Researcher: What is the target, and where does the binder sit?

Modeller: It is a bacterial GTP cyclohydrolase, possibly just one domain. An antibody Fv sits on a patch of helices, strands and loops that is rich in tyrosines. All structures and outcomes here are computed predictions, not measurements.

Researcher: The target sequence is: MFLIELTYIRDLAYIDSLLRAHNAFLQQHYDAGHFLFSGRKVPREGGLIVANFSSLQAAHEAIQQDPFYQYGAAEYRFIEFAPTRVHPDAQQQFEHVVNNN

The starting heavy chain (HC) and light chain (LC), each numbered sequentially, are: VH: EVQLVESGGGLIQPGGSLRLSCAASGLTLSKHYMHWVRQAPGKGLEWVSVLLNSGFAKYADSVKGRFTISRNNSKNTLYLQMNSLRAEDTAIYYCARGYKGGLDSWGQGTLVTVSS VL: DIQMTQSPSSVSASVGDRVTITCRASQGILDNLAWYQQKPGKAPQLLIYAGSKLQSGVPPRFSGSGSGTDFTLTITSLQPEDFASYYCQQLLRKTPPTFGGGTKVEIK

Predicted structure:
Amino acid sequence: MFLIELTYIRDLAYIDSLLRAHNAFLQQHYDAGHFLFSGRKVPREGGLIVANFSSLQAAHEAIQQDPFYQYGAAEYRFIEFAPTRVHPDAQQQFEHVVNNN
Amino acid sequence: EVQLVESGGGLIQPGGSLRLSCAASGLTLSKHYMHWVRQAPGKGLEWVSVLLNSGFAKYADSVKGRFTISRNNSKNTLYLQMNSLRAEDTAIYYCARGYKGGLDSWGQGTLVTVSS
Amino acid sequence: DIQMTQSPSSVSASVGDRVTITCRASQGILDNLAWYQQKPGKAPQLLIYAGSKLQSGVPPRFSGSGSGTDFTLTITSLQPEDFASYYCQQLLRKTPPTFGGGTKVEIK
Repeated sequence: MFLIELTYIRDLAYIDSLLRAHNAFLQQHYDAGHFLFSGRKVPREGGLIVANFSSLQAAHEAIQQDPFYQYGAAEYRFIEFAPTRVHPDAQQQFEHVVNNN
Repeated sequence: EVQLVESGGGLIQPGGSLRLSCAASGLTLSKHYMHWVRQAPGKGLEWVSVLLNSGFAKYADSVKGRFTISRNNSKNTLYLQMNSLRAEDTAIYYCARGYKGGLDSWGQGTLVTVSS
Repeated sequence: DIQMTQSPSSVSASVGDRVTITCRASQGILDNLAWYQQKPGKAPQLLIYAGSKLQSGVPPRFSGSGSGTDFTLTITSLQPEDFASYYCQQLLRKTPPTFGGGTKVEIK
């Protein structure tokens, strides 16, 4: 699993001009089962995506489809992690990504 | 203060190999996009390669399969491994940092001459 | 790939002159364009990023304008230290970040 952090490097007007295309990119990867949830940072300085990819290579290839990447609107940091615990109320939704000890 | 210092250039015959180094101070290489750009004598600038902060690499078509960009984080040093060198690879090679939509810090360059 | 057509290839000018250099992208790049100055035997230096934003320490006589495909670098009052070569570069990440062919500004 990956935590993908986006940090905006352009002003919010520039970000907003790409937002429709960025949301379409997000939806494509939600539909493919790659993205689990995502949101804006507070304050609005970037975003976070929790993603299920098999490798860093695959995560990078996906991010190259992001209009925020393509037009230099954000910088990206990838943190790989192995989920080992999930809240019981979300157990069904995440059972395919949690690695039990 | 950011400083980038290239080394490892020299004279080599076609088909040979060289490894260029770019020692950095005043920045952490693994936090930035790092580029190699070359300039043939009397010619313009040509982009060669980038190493993303994640370790993902991209290359110009003219060098794909022959050149490899990498870094050593503990030495804070960027590398360009150049194999199967050709006469058209003769150039000054610069390392540069990508920041805010430009290459804002450059090294002094190192000369590579590929000649029979 | 995106071709960057830079013109003129050279210009002869006097101190105090206004110099204009143009750069055209073969595809739309929004404002993802940088300008560089390179003096003989020296590395390039960033002048302008994001089409029009002045890099720190660059004199205000330098300005960049344009968006989309057509971009201009202007020097409003040429100084002796401005005799150099100038390059544009597009910085879209979906393609190789290509340079223009360069413009040499020479003293008349």

Could HC K100V give the binder a tighter hold?

Modeller: No, the predicted hold stays similar. In CDR-H3, the lysine has no consistent target contact, and valine only grazes the target's I9 and R10. The starting design remains the incumbent, the best so far.

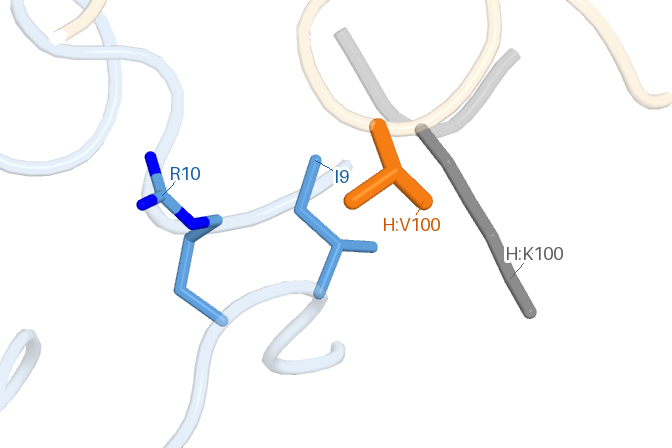
HC K100V beside target I9 and R10, with the old side chain gray, the new one orange and target residues blue. Here and below, any dashes link polar atoms that lie close in one sampled model; the description keeps to bonds found in a majority of the models.

Researcher: With LC L30W, D31Q and R93Y together, would the binder lose grip?

Modeller: Yes, its predicted grip loosens. In CDR-L1, L30 rests against target Y14 and Y71, while D31 forms a salt bridge with target R10. In CDR-L3, R93 lies against target Y69 and G72 and hydrogen-bonds to the backbone of Q70 and A74. The mutant cannot be placed reliably, and no single edit can be blamed.

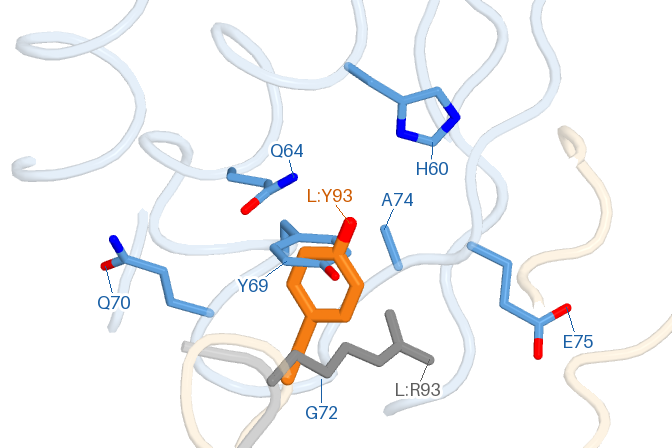
LC R93Y, overlaid on the incumbent's pose, near target Y69, Q70, G72, A74 and E75.

Researcher: Would LC D31L alone make a stronger or weaker candidate?

Modeller: Weaker, by prediction, and its position on the target is uncertain. Leucine is about aspartate's size but has no charge to pair with target R10, which probably explains the loss.

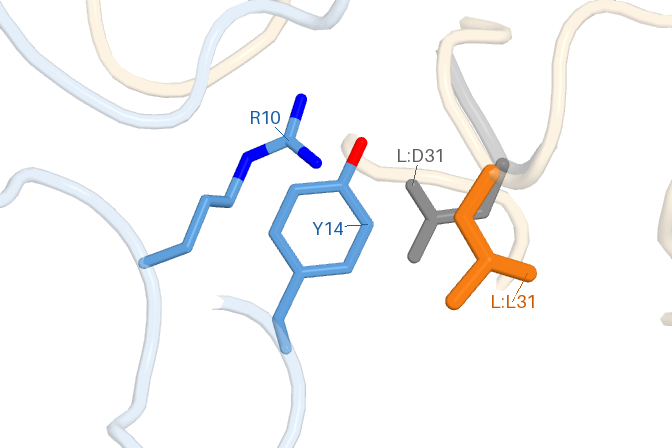
LC D31L with target R10 and Y14.

Researcher: Could HC Y33R tighten the hold?

Modeller: No, the computed hold is about the same. This CDR-H1 tyrosine only brushes target Y69. Arginine brushes Y69 and E75 without forming a salt bridge, so the incumbent stays.

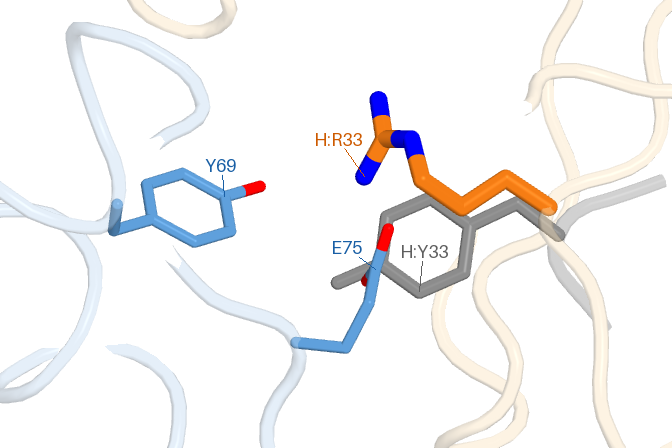
HC Y33R with target Y69 and E75.

Researcher: Would the HC F56I mutant lose grip?

Modeller: Yes, it is expected to loosen. The CDR-H2 phenylalanine lies across Q57, H60 and Q64 on a target helix, whereas the mutant has no dependable pose. Isoleucine is also hydrophobic, but presumably cannot cover that surface as a flat ring does.

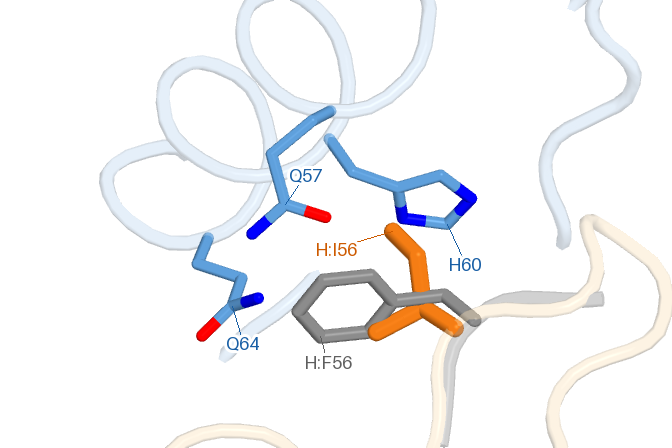
HC F56I, overlaid on the incumbent's pose, with target Q57, H60 and Q64.

Researcher: Is LC D31W a stronger or weaker candidate?

Modeller: Weaker, the predictions suggest, again without a clear placement. Tryptophan, like leucine, gives up the salt bridge to target R10, and extra bulk apparently cannot substitute for charge here.

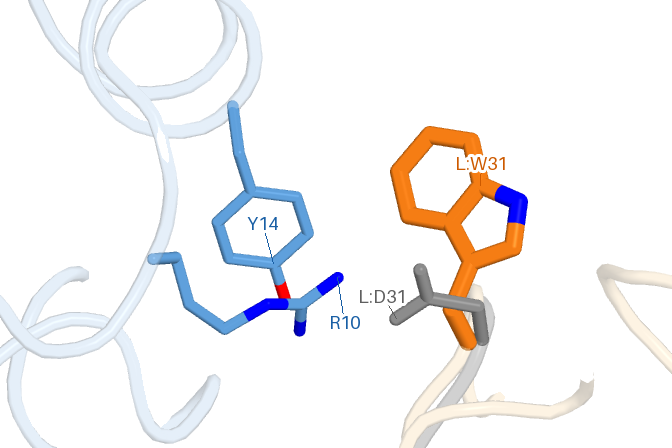
LC D31W, overlaid on the incumbent's pose, with target R10 and Y14.

Researcher: Could LC A50W give a tighter hold?

Modeller: Yes, a far tighter predicted hold. In CDR-L2, alanine scarcely reaches target R10, but tryptophan packs against it. An aromatic face suits arginine's flat, charged end, and here it comes without sacrificing LC D31. Elsewhere, HC K58 gains a hydrogen bond to target Q64, while HC N53 loses one to the backbone of target Y76. This becomes the incumbent.

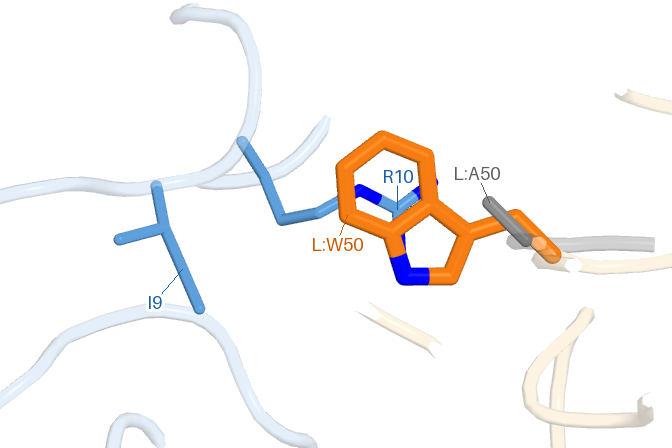
LC A50W with target I9 and R10.

Researcher: Would adding HC L52E, HC K100V and LC R93M cost it grip?

Modeller: No, its modelled grip tightens. In CDR-H2, glutamate keeps leucine's packing against target Y69 and adds a hydrogen bond to it. HC V100, like the lysine, makes no lasting contact. LC M93 keeps the packing on target Y69 and Q70 and the backbone bond to Q70, but gives up arginine's contacts with G72 and A74 and its salt bridge to E75. HC N53 regains its bond to target Y76, and HC S54 packs against target F78. All three edits enter the incumbent, though their shares of the gain are unclear.

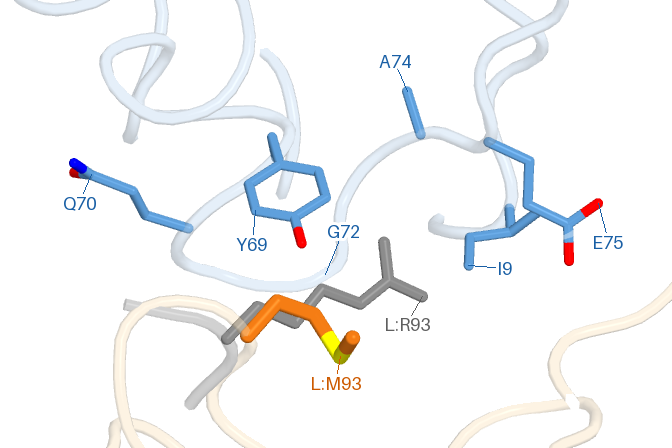
LC R93M with target I9, Y69, Q70, G72, A74 and E75.

Researcher: Would HC E52V then be stronger or weaker?

Modeller: Much weaker, as predicted. Valine is short and nonpolar, so it loses the hydrogen bond to target Y69 and hardly touches the ring. HC N53's bond to target Y76 also disappears, as do HC K58's bonds to target Q64 and Y69. The glutamate seems to support a wider polar network, and it stays.

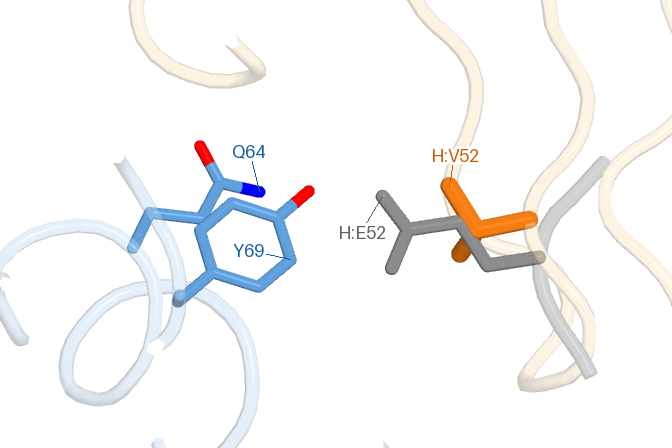
HC E52V with target Q64 and Y69.

Researcher: Could HC S54L, HC F56T and LC D31I together tighten the hold?

Modeller: No, the predicted hold is far looser, with no trustworthy pose. In the incumbent, HC S54 hydrogen-bonds to target H60 and nestles against H60 and F78, HC F56 covers target H60 and Q64, and LC D31 pairs with target R10. A hydroxyl, a ring and a charge go at once, so their costs cannot be separated.

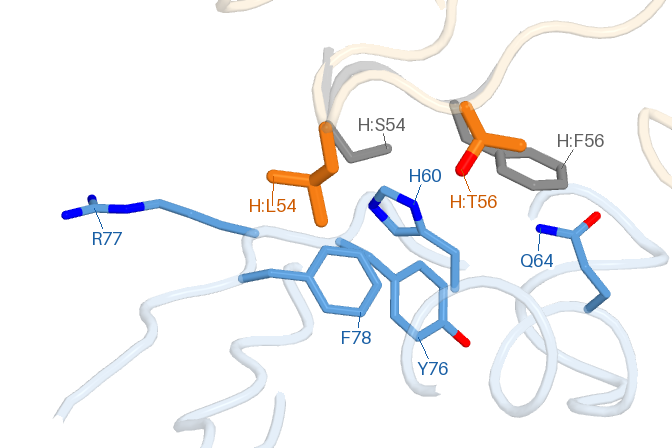
HC S54L and F56T, overlaid on the incumbent's pose, with target H60, Q64, Y76, R77 and F78.

Researcher: Would the HC G102P mutant lose grip?

Modeller: No, its computed grip tightens, and it becomes the incumbent. The contacts do not explain this: neither residue steadily touches the target, and HC K58 loses its bond to target Q64. Proline may stiffen CDR-H3 in a useful shape.

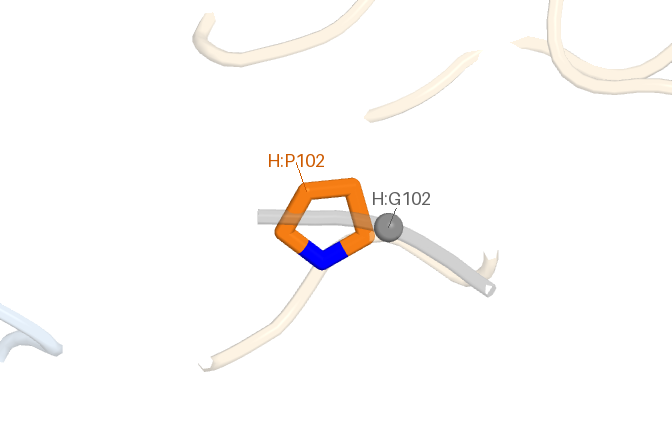
HC G102P, with no target residue close enough to draw.

Researcher: Does HC K58R make a stronger or weaker candidate?

Modeller: Neither, it is predicted to be about equivalent. The CDR-H2 lysine hydrogen-bonds to target Y69, which arginine only skims. HC S54 loses its bond and packing with target H60, while HC E52 gains a bond to H60, perhaps compensating. The incumbent keeps lysine.

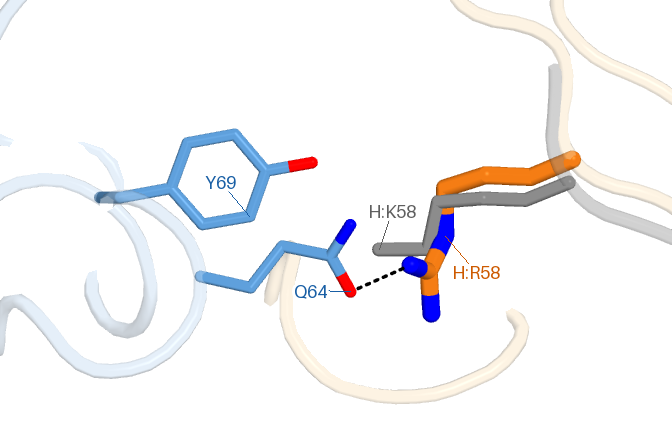
HC K58R with target Q64 and Y69.

Researcher: Could reverting with LC W50A give a tighter hold?

Modeller: No, a far looser one is expected. Packing against target R10 shrinks to a glancing touch, and LC K53 now sits near that like-charged arginine. New hydrogen bonds from HC N53 and Y99 to target E75 do not make up for it. Tryptophan stays, its value now apparent in both directions.

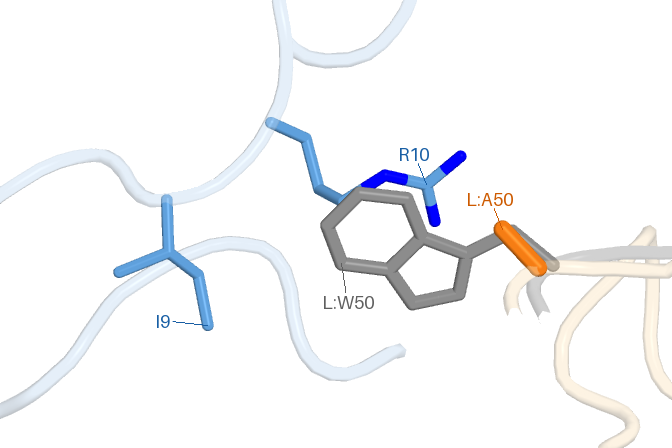
LC W50A with target I9 and R10.

Researcher: Would HC Y33P cost any grip?

Modeller: Yes, the modelled grip loosens. The faint contact with target Y69 goes, along with HC N53's bond to target Y76. Since arginine was tolerated here, proline may be distorting the backbone or leaving the neighbouring CDR-H2 unsupported.

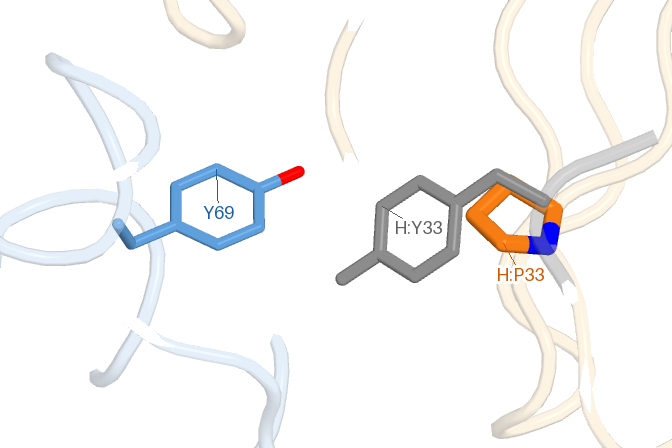
HC Y33P with target Y69.

Researcher: Would HC S54R be a stronger or weaker candidate?

Modeller: Weaker, the predictions say. Arginine still packs against target F78, but loses serine's hydrogen bond and packing with H60. HC N53's bond to target Y76 goes too. A long side chain probably fits this spot poorly, so serine stays.

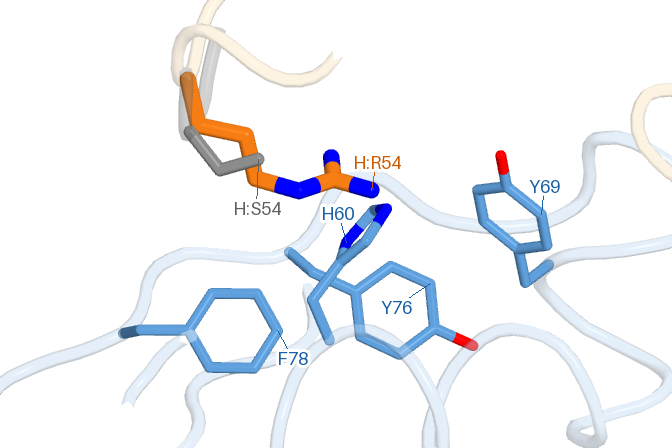
HC S54R with target H60, Y69, Y76 and F78.

Researcher: Which design is best overall?

Modeller: The one carrying HC L52E, K100V and G102P with LC A50W and R93M. It is predicted to bind far better than the start, with moderate confidence in the interface. Its sequence is: VH: EVQLVESGGGLIQPGGSLRLSCAASGLTLSKHYMHWVRQAPGKGLEWVSVLENSGFAKYADSVKGRFTISRNNSKNTLYLQMNSLRAEDTAIYYCARGYVGPLDSWGQGTLVTVSS VL: DIQMTQSPSSVSASVGDRVTITCRASQGILDNLAWYQQKPGKAPQLLIYWGSKLQSGVPPRFSGSGSGTDFTLTITSLQPEDFASYYCQQLLMKTPPTFGGGTKVEIK

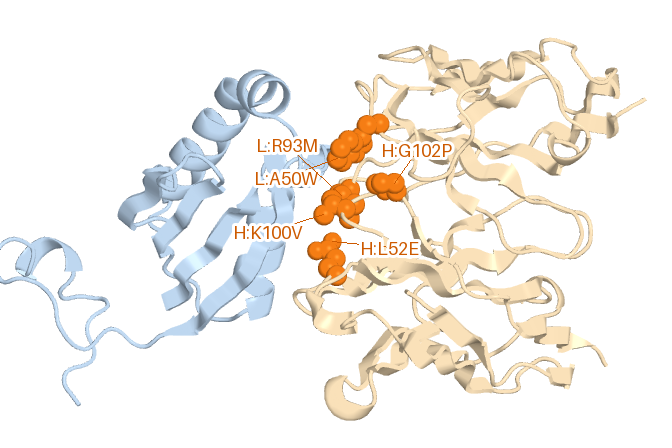
The final complex, with the target pale blue, the binder pale orange and side chains that differ from the start as orange spheres.

Researcher: What does this target want from a binder?

Modeller: The predictions favor two partners for target R10: a negative charge at LC 31 and a broad aromatic ring at LC 50. In CDR-H2, they favor glutamate at HC 52 to bond with target Y69, a small hydroxyl at HC 54 beside target H60 and F78, and an aromatic ring at HC 56 over target H60 and Q64. Proline is favored at HC 102, away from the contact surface.

The final model also has HC N53 bonding to the backbone of target Y76, and HC V100 resting on target I9 and G72. LC L30, N32 and L92 meet target Y14 and Y71, while LC M93 and K94 lie against target Q70. These contacts are less well tested.

HC 33, 58 and 100 each tolerate a swap with little predicted change. The predictions argue against hydrophobic replacements at LC 31, alanine at LC 50, proline at HC 33, valine at HC 52, arginine at HC 54 and isoleucine at HC 56.